Scientist: The target is a DUF1573 domain-containing protein from an unclassified Flavobacterium, with this sequence: MIKRYYITCCLVLTLMSCNSDLTKHKTNIEIQDNNRHYSPILYEQMIELVYKIKNTGKAPLVISDIFTSCACIVINDGTTKMIPIGKEGFIRLSYTASMNIGYAKHHISIFGNFEDNEPRELIFDIHIVPSQLLIKDYEDVFREENLKKGGLKTFIDGDESHKGYYVDE

The binder is a nanobody, numbered sequentially along its chain, and it starts as: EVQLVESGGGLVQAGESLRLSCAASGSISSNNNMGWYRQPPGKQREGVAAISSRGKTVYAESVKGRFAISKANAKNTVYLQMNSLRPEDTAVYYCKVWEDDDSYWGQGTQVTVSS

Backbone model:
């Protein structure tokens, strides 16, 4: 009688362990300051973008792929590929304005062990202005704005309120 | 271990079409994602198209409307239909299969588009 009880108990424990392992491997994230609007940049200029993401789920996040919609976006070293429970990580990108002049909107898909098995999206947009003609008009605008500070931080972190100066020529 | 075999590459003229195939063999779950990457001459590898385990597709902007990714789950095979090919599509095309924490690459297939 005792031996049969132990055998039955072991089988139940084995089945419970198998089921719980599957549910412990999925998680989710919160993306800080998504859908960004960057200040205008010059054609062929490069900027760095940093997205902070927080693991809000119950398992470590493992990023299995990062898909970019443009070869103009490169994933940099220092990108966090594994984020412990409750911790933050960074997706570090380089964007080179090598595409068409004007408005551009970009999506970056993050694949990983997400609860719904779907990628998460990083989003930004930006305006690209001509470098040659812009130098002359920027000198005029820059003189008018000498009392104001703009910054490299705005280009790196994104600034939803910033509107660049455009030239028609 | 998972092995990937690409096929369908070759030399074509601008405006023509090609269809790439990538068959995955070995131990792979039904929750895989599959995609196509390419490396143009002298440039870094870039994403072309991907399809999630639930069938969501993503495309590079340079190929939207011209390329179509599809997946045959029963065969663990991903396809890339490439229409209206341009000289700038010339690259080695790589298949990728990935899951939560595992990823596998194919050896690549050359696509050359002459003008």
């Amino acid at each position: 009688m005792i031996k049969r009880y132990y055998i039955t108990c072991c089988l139940v424990l084995t089945l419970m362990s198998c089921n719980s392992d599957l549910t412990k491997h999925k998680t989710n994230i919160e993306i800080q300051d998504n859908n960004r609007h960057y200040s205008p940049i010059l054609y062929e200029q490069m900027i760095e973008l940093v997205y902070k993401i927080k693991n809000t789920g119950k398992a470590p996040l493992v990023i299995s792929d990062i898909f970019t919609s443009c070869a103009c976006i490169v994933i940099n070293d220092g990108t966090t590929k594994m984020i412990p429970i409750g911790k933050e990580g960074f997706i570090r990108l380089s964007y080179t304005a090598s595409m068409n002049i004007g408005y551009a909107k970009h999506h970056i898909s993050i694949f990983g062990n997400f609860e719904d098995n779907e990628p998460r999206e990083l989003i930004f947009d930006i305006h690209i202005v001509p470098s040659q003609l812009l130098i002359k008009d920027y000198e005029d605008v820059f003189r008018e704005e000498n009392l104001k500070k703009g910054g490299l931080k705005t280009f790196i972190d994104g600034d939803e309120s910033h509107k660049g100066y455009y030239v028609d020529e | 271990e998972v092995q990937l075999v690409e096929s369908g590459g070759g030399l074509v003229q601008a405006g023509e079409s090609l269809r790439l195939s990538c068959a995955a063999s070995g131990s792979i779950s039904s929750n895989n994602n599959m995609g196509w990457y390419r490396q143009p001459p002298g440039k870094q590898r870039e994403g072309v198209a991907a399809i999630s385990s639930r069938g969501k597709t993503v495309y590079a902007e340079s190929v939207k409307g011209r390329f179509a990714i599809s997946k045959a789950n029963a065969k663990n095979t991903v396809y890339l239909q490439m229409n209206s090919l341009r000289p700038e599509d010339t690259a080695v095309y790589y298949c990728k299969v990935w899951e939560d924490d595992d990823s596998y690459w194919g050896q690549g297939t050359q696509v050359t588009v002459s003008s």

How does it sit?

Colleague: All the structures and binding changes here come from computation, not from lab measurement. The binder lies across the target's strands, with Tyr37, Ala50 and Val58 against target Phe67, and Asn33 and Trp98 against target Phe111. Its Tyr37 and Lys96 engage target Asp65, while CDR2 reaches the loop around target Glu118. We can call the best design so far the template and compare each variant with it.

Scientist: What would you anticipate from Ser52→Tyr with Lys96→Thr in the binder?

Colleague: A decline in predicted binding. In the template, Ser52 in CDR2 hydrogen-bonds to target Glu118, and Lys96 in CDR3 forms a salt bridge with target Asp65. Tyrosine is much bulkier than serine, and threonine has no charge to offer. Either could matter, but the variant has no reliable pose to inspect.

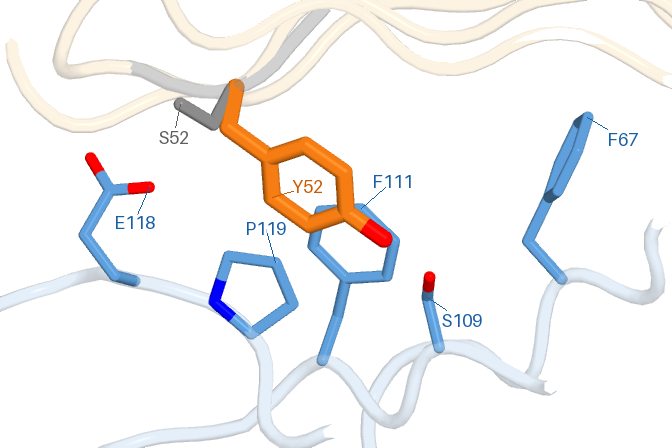
Ser52→Tyr, overlaid on the earlier pose near target Phe111 and Glu118, with the old side chain gray, the new one orange and target residues blue. Throughout, dashed lines are the polar contacts of just the one model drawn; only those that persist from model to model count as bonds in the text.

Scientist: Does Lys56→Tyr with Asp100→His make the binder stick better?

Colleague: No, predicted binding is far worse. Lys56 in CDR2 lies against target Glu118 and pairs with Glu121, whereas Asp100 in CDR3 only brushes target Val62 and Ser64. Removing a positive charge beside two glutamates is a plausible cost, though the new placement is too uncertain to confirm it.

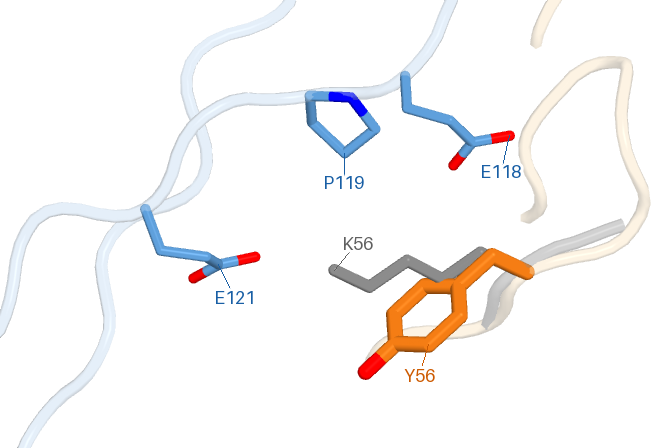
Lys56→Tyr, overlaid on the earlier pose beside target Glu118, Pro119 and Glu121.

Scientist: Where does Arg54→Pro with Val58→Trp land relative to the template?

Colleague: Below it, in the prediction. Both are CDR2 positions: Arg54 hydrogen-bonds to the backbone of target Asp116 and rests on Glu118, and Val58 rests on target Phe67. Proline cannot donate that bond, and tryptophan may be too large, but no dependable pose emerges.

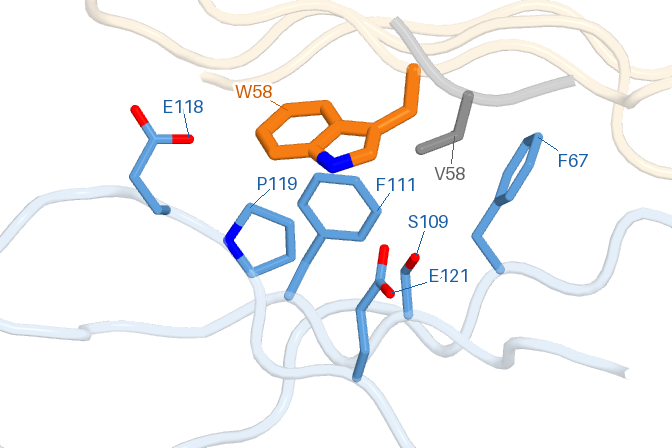
Val58→Trp near target Phe67, Ser109 and Phe111.

Scientist: What do you expect from Ser52→Asn with Tyr59→Arg?

Colleague: A large drop in modelled binding. Asparagine is polar too, but may not reproduce serine's short hydrogen bond to target Glu118. Tyr59 in CDR2 only grazes target Phe67 and Ser69. The variant's position is unresolved, so neither swap can be singled out.

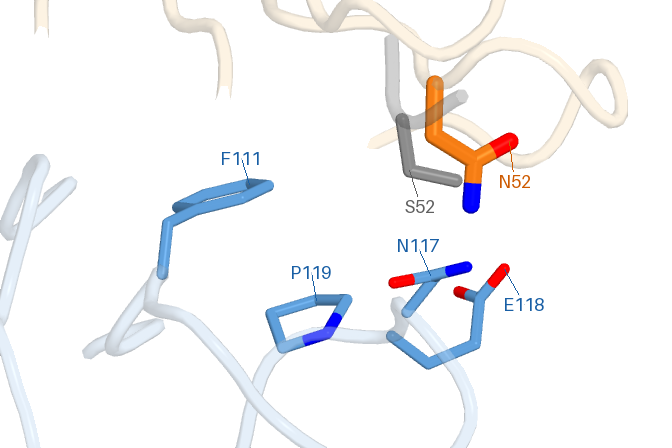
Ser52→Asn, overlaid on the earlier pose near target Phe111, Asn117 and Glu118.

Scientist: Does Arg54→Asn with Ser103→Glu improve binding?

Colleague: Yes, greatly, according to the prediction, and this becomes the template. Asn54 keeps the hydrogen bond to the backbone of target Asp116, adds one to Glu118 and lies against Asn117. The binder's Ser52 switches from Glu118 to the backbone of Asn117, and its Ala50 and Val58 now reach target Phe111. I infer that the shorter side chain lets CDR2 settle closer. Position 103 in CDR3 makes no lasting contact before or after, although its contribution cannot be separated.

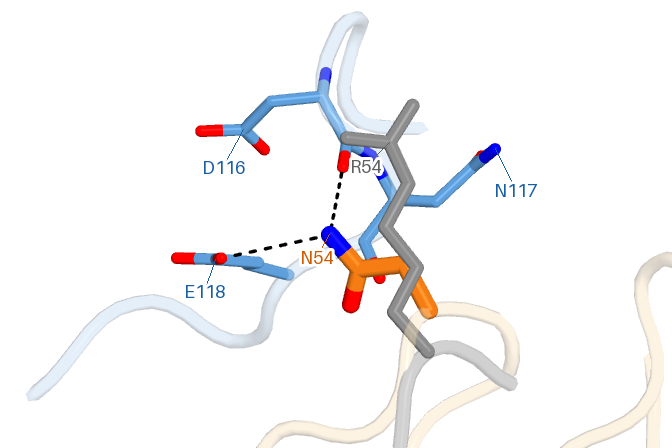
Arg54→Asn beside target Asp116, Asn117 and Glu118.

Scientist: How does Ser53→Tyr with Val58→Phe compare with that template?

Colleague: It is predicted to fall far below. In CDR2, Tyr53 presses on target Asn117, which serine only skimmed, and Phe58 extends valine's contacts to target Ser109 and Pro119. But the binder's Ala50 leaves Phe111, and its Ser52 and Asn54 lose their hold on Asn117. The added bulk seems to displace the neighbours.

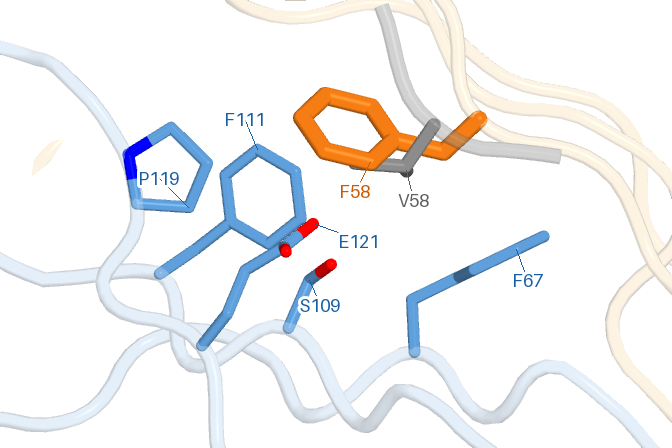
Val58→Phe among target Phe67, Ser109, Phe111 and Pro119.

Scientist: What would you anticipate from Ser52→Gln with Val58→Ala?

Colleague: A steep decline in computed binding. Glutamine may be too long for serine's bond to the target Asn117 backbone, and alanine offers less surface than valine to target Phe67 and Phe111. Both are inferences, since the variant has no trustworthy pose.

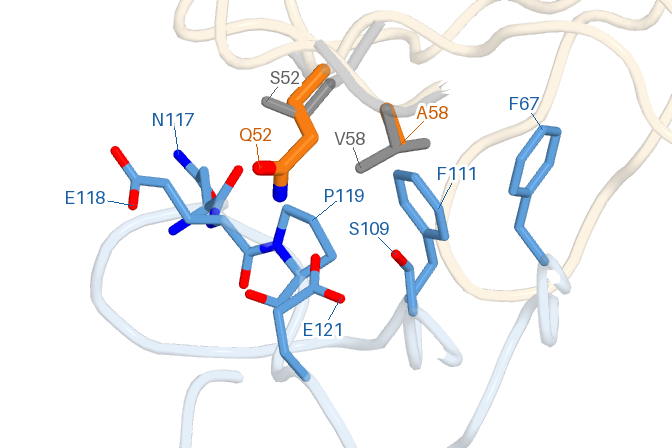
Val58→Ala and Ser52→Gln, overlaid on the earlier pose near target Phe67, Phe111 and Asn117.

Scientist: Does Asn31→Asp with Asp100→Gly tighten binding?

Colleague: Yes, predicted binding improves, and both swaps enter the template. Asn31 in CDR1 had only a glancing contact with target Asn117, while Asp31 forms a salt bridge with target Lys26. Position 100 stays marginal, with glycine brushing target Thr23 and Ser64. The charge pair is the more visible explanation, but it is not tested alone.

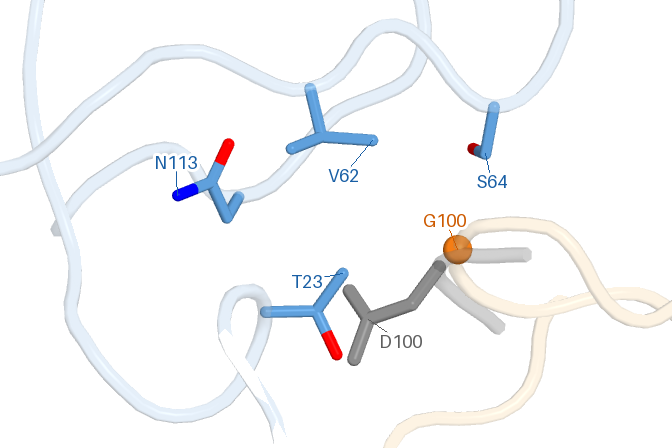
Asp100→Gly near target Thr23, Val62, Ser64 and Asn113.

Scientist: Where does Ser53→Pro with Glu99→Arg land?

Colleague: Far below the template, as modelled. Glu99 in CDR3 sits near the like-charged target Asp21, so reversing its charge might seem useful, yet arginine finds no stable partner. Pro53 leans on target Asn117, and the binder's Ser52 returns from that residue's backbone to Glu118. The binder also loses the Asp31 salt bridge and the contact of framework Glu46 with target Ala71, suggesting a wider shift.

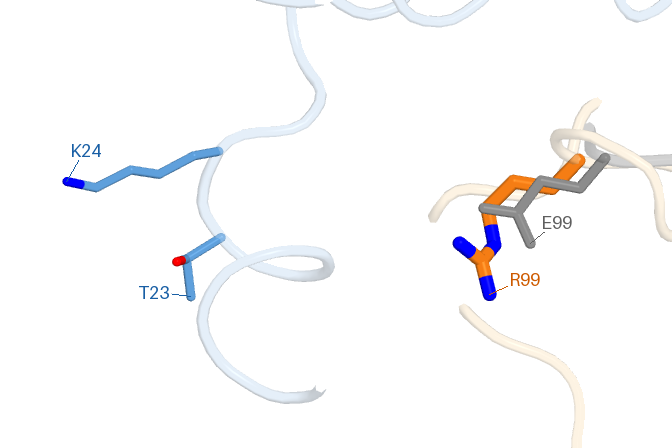
Glu99→Arg near target Thr23 and Lys24.

Scientist: What do you expect from Lys56→Arg with Tyr59→Ser?

Colleague: A large predicted decline. Lys56 now lies along target Glu118 and Pro119. Arginine keeps the charge but has a broader tip, and serine removes a ring that just reaches target Phe67 and Ser69. With the pose uncertain, I can only say that keeping the positive charge does not protect this pair.

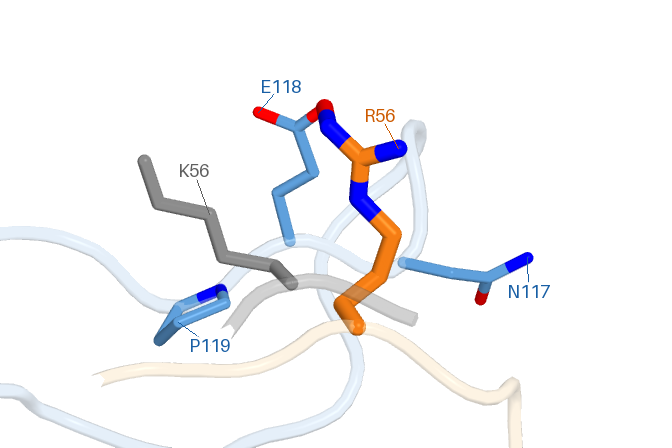
Lys56→Arg near target Asn117, Glu118 and Pro119.

Scientist: Does Glu99→Asp with Gly100→Asp help the binder stick?

Colleague: Yes, modelled binding improves, and this is the new template. The shorter Asp99 is no longer close to target Asp21 and lightly touches Ser64. Asp100, the starting residue restored, now rests against target Asn113, where glycine made only slight contacts elsewhere. Less repulsion and better packing could both contribute.

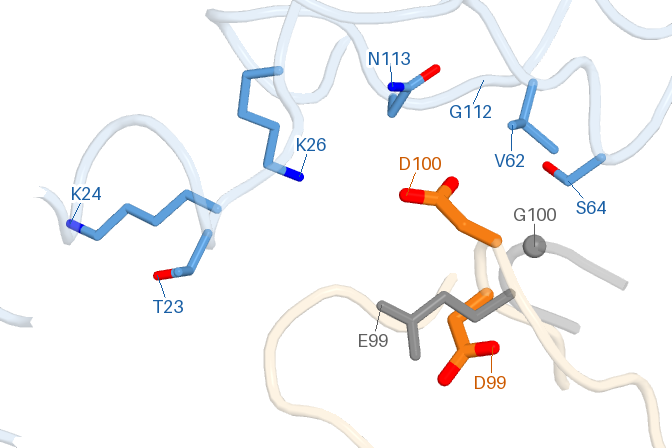
Gly100→Asp and Glu99→Asp near target Lys26, Ser64 and Asn113.

Scientist: How does Ser52→Ile with Asp99→Gly compare?

Colleague: It comes out far lower in predicted binding. Isoleucine has no hydroxyl for the target Asn117 backbone, and glycine gives up a faint contact with target Ser64 and may loosen CDR3. The variant cannot be placed with confidence, though position 52 is again involved in a decline.

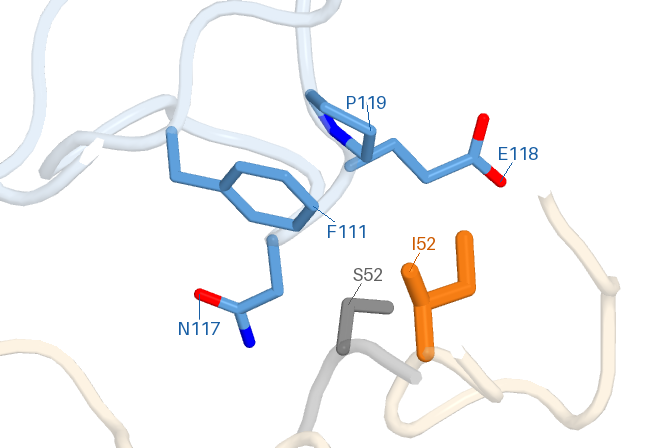
Ser52→Ile near target Phe111, Asn117, Glu118 and Pro119.

Scientist: What would you anticipate from Asn33→Lys with Tyr59→Phe?

Colleague: A sharp fall in computed binding. Lys33 in CDR1 still lies on target Phe111, and Phe59 still grazes Phe67 but no longer Ser69. The losses appear elsewhere: the binder's Ala50 leaves Phe111, and its Ser52 and Asn54 disengage from target Asn117. A long, charged chain on that ring may push CDR2 away, though the missing tyrosine hydroxyl could matter too.

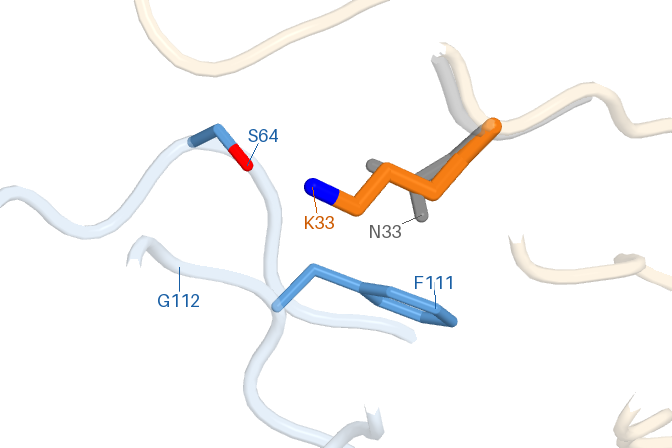
Asn33→Lys beside target Ser64, Phe111 and Gly112.

Scientist: Does Asp31→Ile with Asp100→Val strengthen binding?

Colleague: No, predicted binding stays about where it is, so the template stands. Ile31 gives up the salt bridge with target Lys26 and only skims Asn117. Val100 keeps target Asn113 and adds Val62 and Gly112. Extra nonpolar packing may offset the lost charge pair, or both effects may be small.

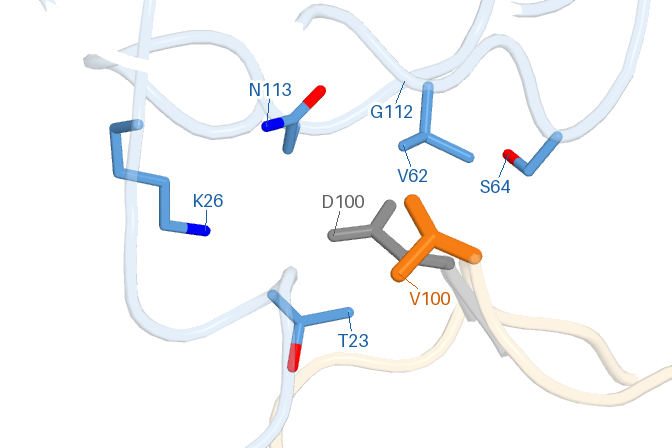
Asp100→Val near target Val62, Gly112 and Asn113.

Scientist: Where does Val58→Ile with Asp100→Gly land?

Colleague: Below the template, by prediction. Like phenylalanine earlier, Ile58 reaches target Ser109 and Pro119, while the binder's Ala50 loses Phe111 and its Ser52 loses the Asn117 bond. That repetition suggests little spare room at 58. Gly100 also gives up target Asn113, so the cost may be shared.

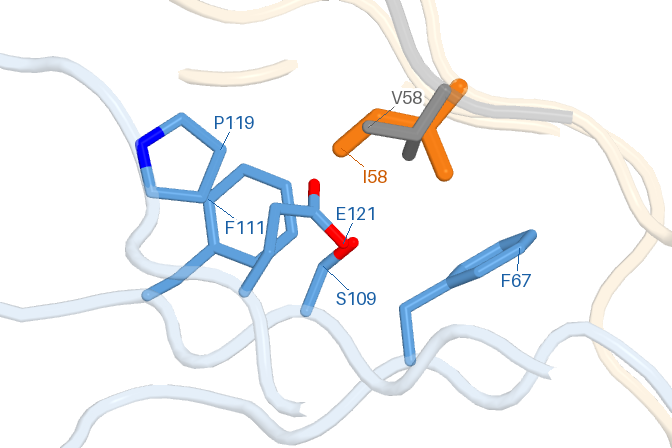
Val58→Ile among target Phe67, Ser109, Phe111 and Pro119.

Scientist: What do you expect from Asp99→Glu with Asp100→Ser?

Colleague: Weaker predicted binding. Glu99 brushes target Ser64 just as aspartate does. Ser100 only skims target Val62, Ser64 and Asn113, replacing firmer contact with Asn113. That modest loss may contribute, but the contacts explain little more.

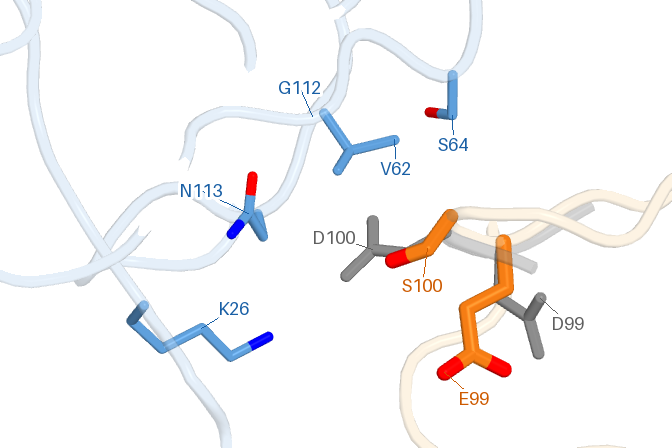
Asp100→Ser and Asp99→Glu near target Val62, Ser64 and Asn113.

Scientist: Does Ser52→Thr with Glu103→Leu improve binding?

Colleague: No, it is predicted to be far worse. Thr52 keeps a hydroxyl but loses the bond to the target Asn117 backbone. The binder's Ala50 leaves Phe111, its Asn54 comes off Asn117, and its Asp31 yields target Lys26 to Asp100, although its Tyr37 gains contact with Phe67. Position 103 still has no lasting target contact, so I suspect threonine's extra methyl disturbs a close fit.

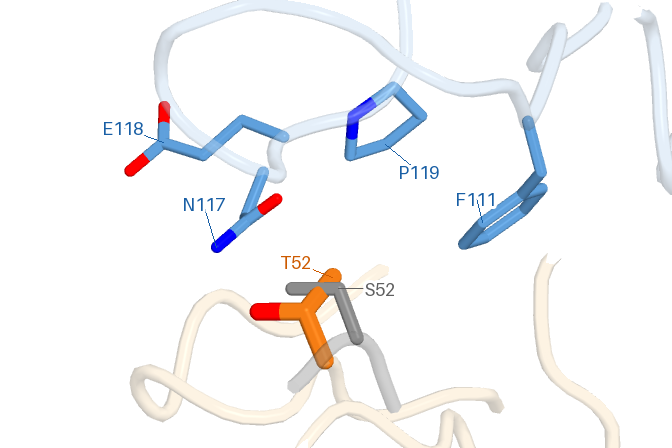
Ser52→Thr near target Phe111, Asn117, Glu118 and Pro119.

Scientist: Which design comes out best overall?

Colleague: The template carrying Asn31→Asp, Arg54→Asn, Glu99→Asp and Ser103→Glu, with position 100 back at aspartate. It is predicted to bind far better than the start, with a confidently modelled interface. Its sequence is: EVQLVESGGGLVQAGESLRLSCAASGSISSDNNMGWYRQPPGKQREGVAAISSNGKTVYAESVKGRFAISKANAKNTVYLQMNSLRPEDTAVYYCKVWDDDDEYWGQGTQVTVSS

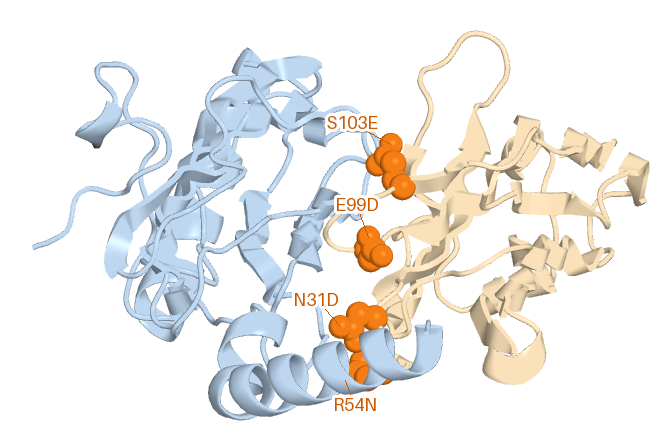
The final complex, with the target pale blue, the binder pale orange and side chains that differ from the start as orange spheres.

Scientist: So what does this target want from a binder?

Colleague: The predictions favor a close fit made with compact side chains. Target Phe67 and Phe111 take the binder's small, nonpolar Ala50 and Val58, with Asn33 and Trp98 also on Phe111. The target loop from Asp116 to Pro119 suits short hydrogen-bonding residues, Ser52 and Asn54, with Lys56 alongside. The binder's Tyr37 and Lys96 hold target Asp65, its Trp98 hydrogen-bonds to Ser64, and its framework Glu46 and Glu61 meet Ala71 and Ser69.

At the edge, the predictions favor Asp31 opposite target Lys26, the shorter acid at 99, and a side chain at 100 that reaches target Asn113. That region looks more forgiving, since isoleucine at 31 with valine at 100 does about as well.

They disfavor replacing Ser52, resizing Val58, putting tyrosine or proline at 53, or lengthening 33, and variants altering Lys56, Tyr59 or Lys96 also fare worse. Because every swap comes in a pair, these are patterns rather than isolated effects. Above all, avoid bulk that adds contacts of its own while pulling CDR2 off target Phe111 and Asn117.